# Mutating a minibinder against a bacterial DUF5615 protein

The target is a bacterial DUF5615 domain-containing protein, possibly just one domain of it.

Target sequence: MKLLANENFPLKSIVYLQNGGFDITSIGAEHSSIKDFEVMTIAINEERTILTFDRDYGELIFKHNYKPPKGVIYLRLEKYSADEPGRLIEELVSSNQYIFDGALTVLDERGIRQRKY

Its site combines a helix bearing Asp83, Glu84, Arg87, Leu88, Glu90 and Glu91 with neighboring strands and loops that supply Leu77, Tyr98, Glu109 and Ile112. The 82-residue binder meets it mainly through its second helix.

Starting binder: MPSEEEKRGIEALIEFLRKLGKEAEEKKIEDRAILYILMRKFLRKNGLENTGLSERLDSIFKELRGVSVLELIEEVIKRLSQ

The predicted pose of the binder on its target:
Amino acid sequence: MKLLANENFPLKSIVYLQNGGFDITSIGAEHSSIKDFEVMTIAINEERTILTFDRDYGELIFKHNYKPPKGVIYLRLEKYSADEPGRLIEELVSSNQYIFDGALTVLDERGIRQRKY
Amino acid sequence: MPSEEEKRGIEALIEFLRKLGKEAEEKKIEDRAILYILMRKFLRKNGLENTGLSERLDSIFKELRGVSVLELIEEVIKRLSQ
């Protein structure tokens, strides 16, 4: 599975996933609008699932028609240790319960929800 | 030997896990990722992150792939009780 982490994804989580055999690339911090375009371009060209803490991706997908083919996983966490997001992605993906392509997947303590686009 | 603080932390975590086990029986918790979020949140709220418990939980989650949420809770309780 190919992953693309946006700017706020912790380094410890990226390393954890790399050590777990995931193909993951991250985007550095810059202007938010340039960053979003860059993230979408890379996700499309490299066929990557986007990992983000940014709530604005719902609006990008459903109001602005930014529909990355491999999907977006949005982690809605209030607090977390730097390794925690990576471990959560590993648990989510390794369950084999979800298809991420063409979907916004939202993960928080209440559950996992998907909205297809 | 575990410290008195660690012993109290383990007892509190086991009690919390028994509560989560009841919720899992009622299918209110069906995903291992959600269980993990709730357990890590419990450790943070109770000052237990520096007791080695998160590392023990991480190890158990990794070892027991493919089991249900309820089975995972039961096994964590079992191993914490040893």

All structures and effects on binding here come from computation, not experiment. Mutations are always in the binder, and each trial builds on the best design so far, the baseline.

## Arg32 to Ile and Phe61 to Pro

Arg32, in helix 2, forms a salt bridge with the target's Glu91, which Phe61 in helix 3 only grazes. Relative to the baseline, the pair greatly weakens the predicted association. No reliable pose emerges. Isoleucine cannot pair with a carboxylate, and proline may disrupt helix 3.

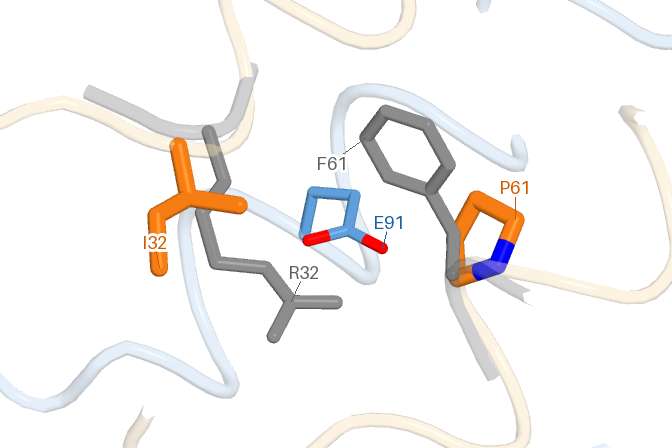
Arg32 to Ile and Phe61 to Pro overlaid on the baseline pose near Glu91, with old side chains gray, new ones orange and target residues blue. Dashes in these pictures mark polar contacts in a single prediction; the text counts only contacts that most of the models share.

## Asp31 to Arg and Ile34 to Lys

Asp31, in a loop, hydrogen-bonds to the target's Tyr98 and touches Ile112, while Ile34 in helix 2 rests on Gly111 and Ile112. With these mutations, the target is predicted to be engaged far worse. The placement becomes uncertain, plausibly because two long cations suit this largely nonpolar patch poorly.

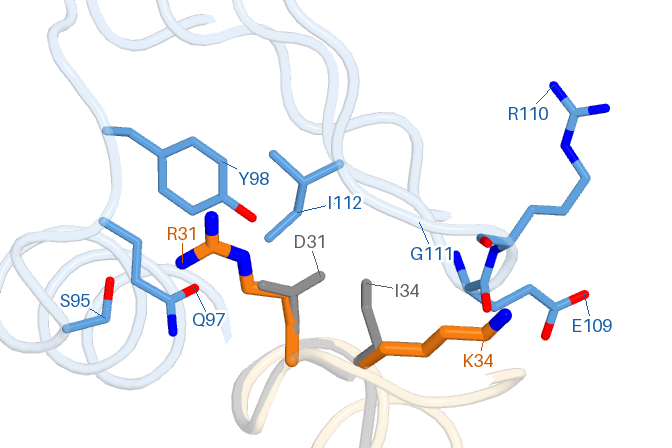
Asp31 to Arg and Ile34 to Lys overlaid on the baseline pose near Tyr98, Gly111 and Ile112.

## Tyr36 to Leu and Ile37 to Leu

In helix 2, Tyr36 lies against the target's Arg87 and Leu88, and Ile37 against Leu77, Leu88 and residues 107 to 109. The pair likely favors complex formation, and this variant becomes the baseline.

The leucines keep those partners except Leu107. Binder Ala33 gains contact with the target's Glu91 and Leu92, and Asp31 with Tyr98 beyond its hydrogen bond, although Arg40 loses its salt bridge to Glu84. The helix may seat more snugly, but neither leucine can be credited alone.

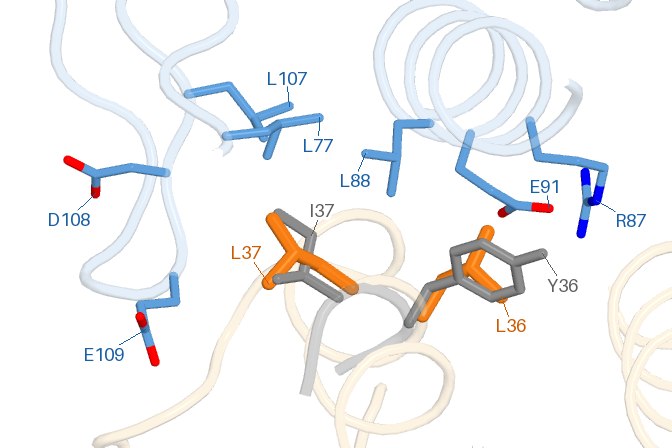
Tyr36 to Leu and Ile37 to Leu beside Leu77, Arg87 and Leu88.

## Asp31 to Thr and Arg65 to Pro

Asp31 hydrogen-bonds to the target's Tyr98, and Arg65, in another loop, bridges to Glu90 and Glu91. Together the mutations seem to disfavor the modelled complex strongly. No dependable pose remains, perhaps because proline forfeits both salt bridges and threonine is a weaker hydrogen-bond acceptor than aspartate.

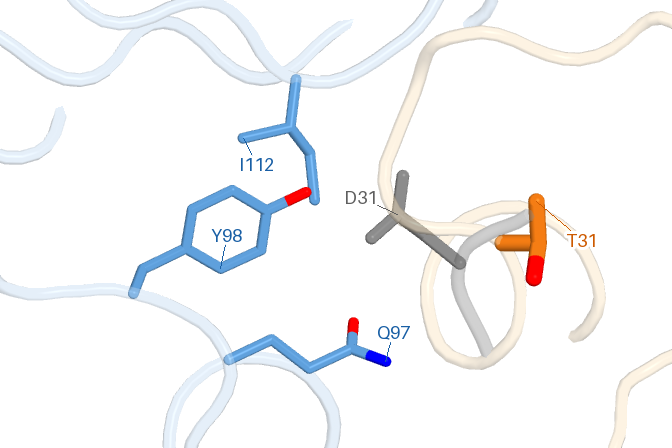
Asp31 to Thr overlaid on the baseline pose near Gln97, Tyr98 and Ile112.

## Leu36 to Arg and Asp58 to His

Leu36 contacts the target's Arg87 and Leu88, while Asp58 in helix 3 pairs with Arg87 and sits near Asp83. Set against the baseline, this variant's predicted binding is far inferior. Its pose is unresolved. Placing a cation beside Arg87 while removing that residue's acidic partner could be the cause.

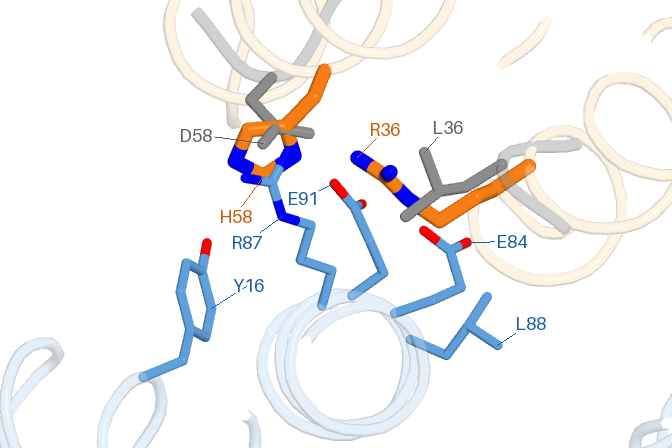
Leu36 to Arg and Asp58 to His near Glu84, Arg87 and Leu88.

## Arg32 to Lys and Leu37 to Tyr

Arg32 bridges to the target's Glu91, and Leu37 touches Leu77, Leu88, Asp108 and Glu109. The mutations weaken the predicted association.

Lys32 hardly reaches Glu91. Tyr37 loses Asp108 but hydrogen-bonds to the target's Lys79 backbone. Elsewhere, binder Arg40 regains its bridge to Glu84, while Lys62 loses its hydrogen bond to Tyr16. The new contacts apparently fail to repay the losses.

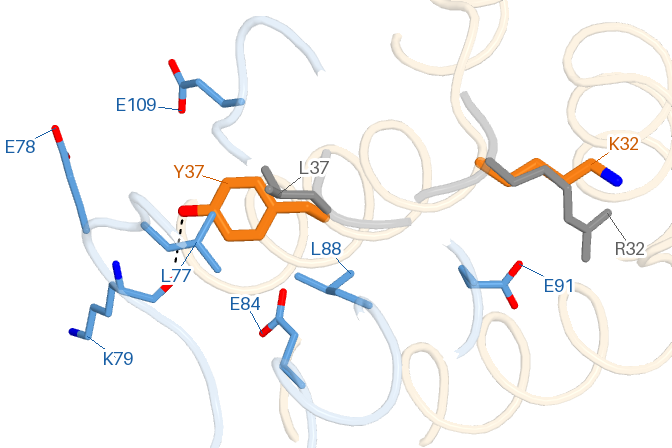
Arg32 to Lys and Leu37 to Tyr with Leu77, Lys79, Leu88 and Glu91.

## Ile29 to Pro and Val76 to Ile

Neither Ile29, in a loop, nor Val76, in helix 4, touches the target consistently. With both replaced, predicted engagement is worse than the baseline's. The new residues also make no persistent contact, and the small shifts elsewhere do not explain the result.

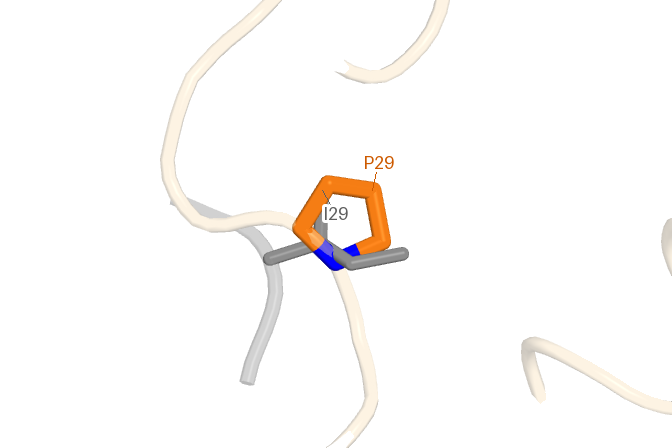
Ile29 to Pro, with no target residue close enough to draw.

## Lys41 to Asn and Arg44 to Tyr

In helix 2, Lys41 pairs with the target's Glu109, and Arg44 with Glu84 and the Lys79 backbone. The double mutation likely disfavors complex formation by a wide margin. The model finds no convincing pose, consistent with losing two cations that face acidic partners.

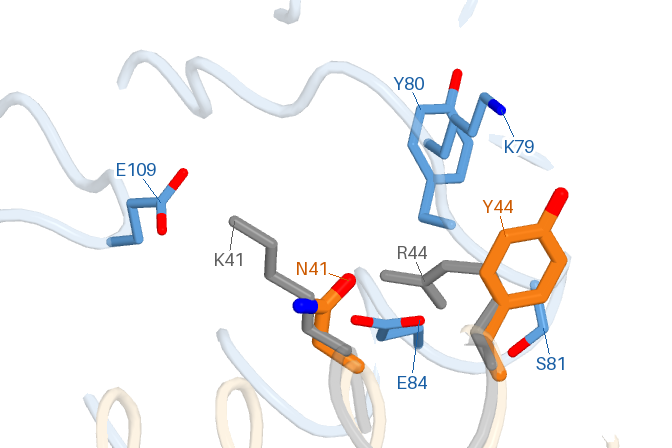
Lys41 to Asn and Arg44 to Tyr overlaid on the baseline pose near Lys79, Glu84 and Glu109.

## Arg32 to His and Ile34 to Met

Arg32 pairs with the target's Glu91, and Ile34 nestles against Leu107, Gly111 and Ile112. These mutations seem to disfavor the computed complex heavily.

His32 only brushes Glu91, and Met34 shifts to Arg110 and Gly111, leaving Leu107 and Ile112. Losing a salt bridge along with hydrophobic packing probably accounts for the drop.

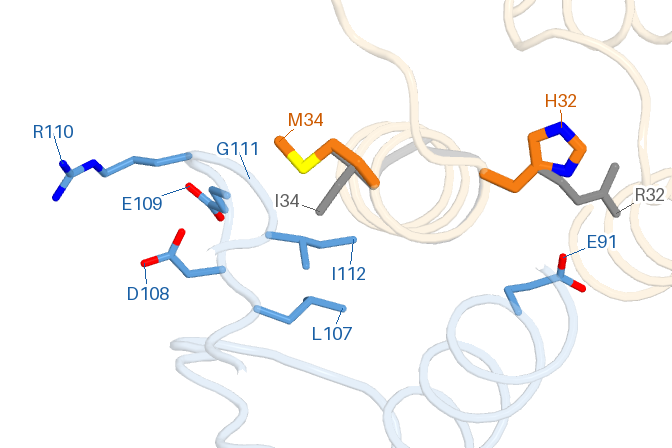
Arg32 to His and Ile34 to Met with Glu91, Leu107, Arg110, Gly111 and Ile112.

## Leu37 to Phe and Lys62 to Arg

Leu37 sits against the target's Leu77 and Leu88, and Lys62 in helix 3 hydrogen-bonds to Tyr16. The variant's predicted binding proves far inferior. It has no trustworthy pose. Crowding at 37 is possible, but the larger tyrosine retained a pose there, so Arg62 may contribute.

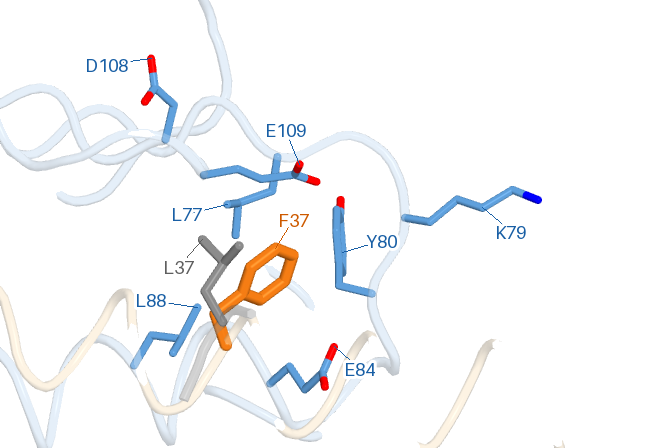
Leu37 to Phe among Leu77, Glu84, Leu88 and Glu109.

## Asp31 to Thr and Arg40 to Lys

Asp31 engages the target's Tyr98, while Arg40 in helix 2 bridges to Asp83 and hydrogen-bonds to Ser81. The pair sharply weakens the predicted association. The pose is uncertain. Lysine keeps the charge but may not span both partners as a guanidinium can, and Thr31 is again a suspect.

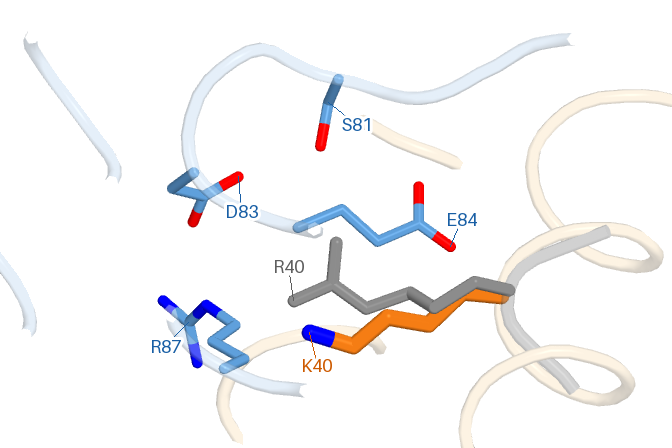
Arg40 to Lys beside Ser81, Asp83, Glu84 and Arg87.

## Arg32 to Asn and Lys41 to Tyr

Arg32 and Lys41 form salt bridges with the target's Glu91 and Glu109, respectively. With these substitutions, the target is expected to be engaged far worse. No clear placement survives, presumably because neither neutral replacement complements its glutamate.

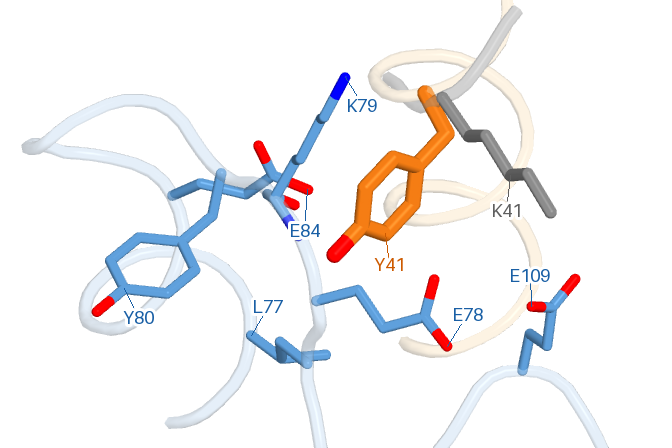
Lys41 to Tyr overlaid on the baseline pose near Leu77, Lys79 and Glu109.

## Arg32 to Glu and Ala33 to His

Arg32 pairs with the target's Glu91, while Ala33 tucks against Glu91 and Leu92. The combination likely disfavors complex formation severely. The binder cannot be placed reliably. Glu32 would repel Glu91, and histidine may overfill the space that alanine occupies.

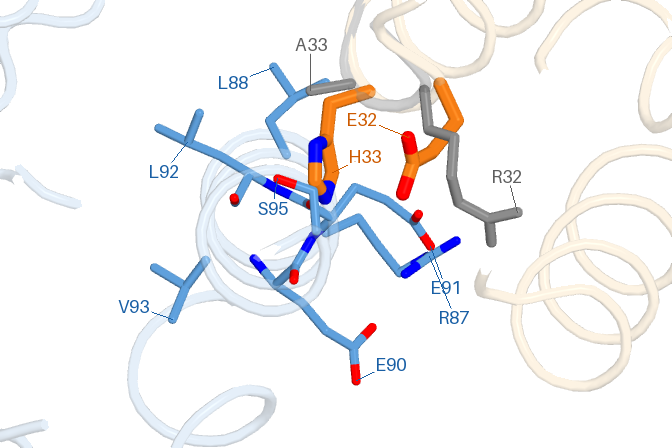
Arg32 to Glu and Ala33 to His overlaid on the baseline pose near Glu91 and Leu92.

## Leu37 to Ile and Phe61 to Tyr

Leu37 contacts the target's Leu77 and Leu88, and Phe61 now leans on Glu91. The pair seems to disfavor the modelled complex greatly. No credible pose results. Ile37 was accommodated in the starting design, so the added hydroxyl at 61, or isoleucine's fit beside Leu36, may be responsible.

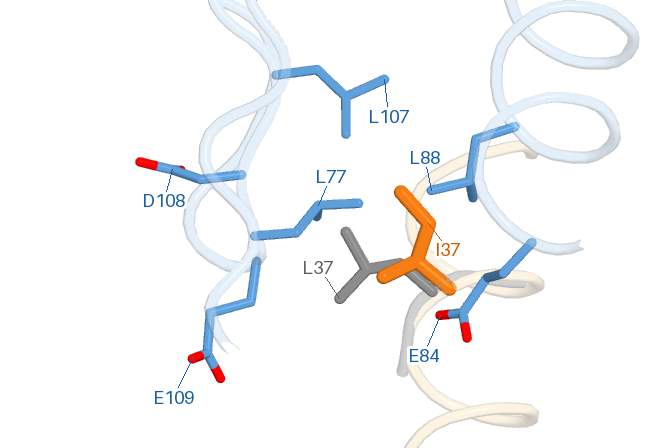
Leu37 to Ile overlaid on the baseline pose near Leu77, Leu88 and Leu107.

## Glu30 to Ala and Arg32 to Gln

Glu30, in a loop, skims the target's Gln97, and Arg32 bridges to Glu91. Against the baseline, predicted binding is far inferior. The pose is undetermined. Since Glu30 makes so little contact, losing the charge at 32 is the likelier cause.

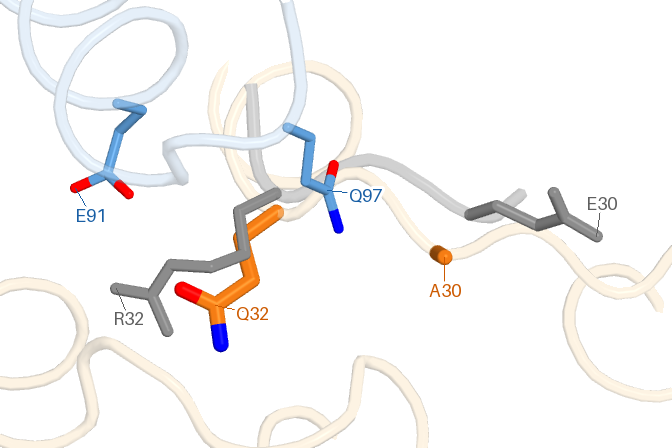
Glu30 to Ala and Arg32 to Gln overlaid on the baseline pose near Glu91 and Gln97.

## Asn50 to Asp and Asp58 to Asn

Asn50, in a loop, has no lasting target contact, while Asp58 bridges to the target's Arg87 but lies near Asp83. The pair strengthens the predicted association and is carried forward.

Asp50 also makes no consistent contact. Asn58 still rests on Arg87, shedding both the salt bridge and the like-charge encounter with Asp83. Binder Arg32 gains packing against Glu91, while Arg40 loses its hydrogen bond to Ser81. Relief of repulsion may outweigh the lost bridge, though an indirect contribution from Asp50 cannot be excluded.

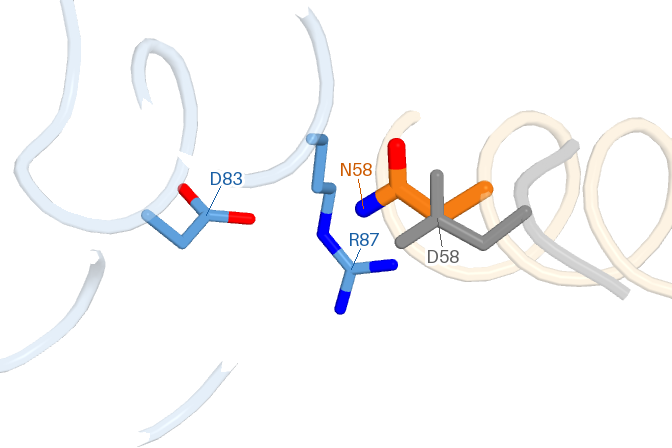
Asp58 to Asn beside Asp83 and Arg87.

## The final design

The best design carries Tyr36 to Leu, Ile37 to Leu, Asn50 to Asp and Asp58 to Asn. Its interface is confidently modelled, and its predicted binding is far better than the starting design's.

Final binder: MPSEEEKRGIEALIEFLRKLGKEAEEKKIEDRAILLLLMRKFLRKNGLEDTGLSERLNSIFKELRGVSVLELIEEVIKRLSQ

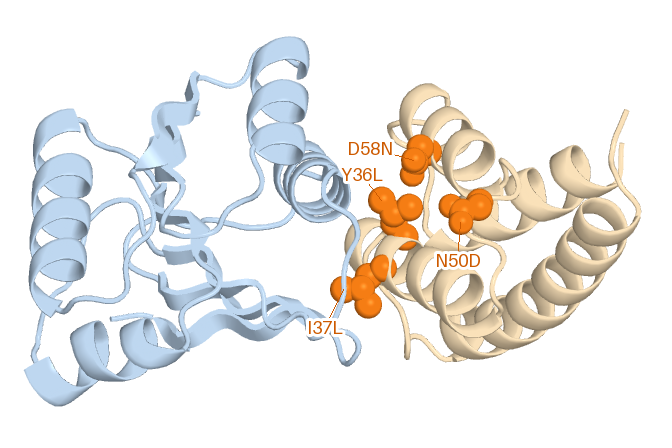
The final complex, with the target pale blue, the binder pale orange and the mutated side chains as orange spheres.

## What this target wants

The predictions favor a compact aliphatic face on helix 2: Ala33 against the target's Leu92, Ile34 against Leu107 and Ile112, and leucines at 36 and 37 around Leu88. Around it they favor cations facing the target's acids, with Arg32 at Glu91, Arg40 at Asp83, Lys41 at Glu109, Arg44 at Glu84, and Lys62 and Arg65 at Glu90. Binder Asp31 supplies an acceptor for Tyr98, Phe61 covers Glu91, and neutral Asn58 appears to suit the mixed charges of Asp83 and Arg87.

They argue against charge or extra bulk in the aliphatic face, against introducing prolines, and against shortening or neutralizing the cations, particularly Arg32, where every replacement belonged to a poorer variant. Because all mutations came in pairs, these preferences for individual positions remain inferences.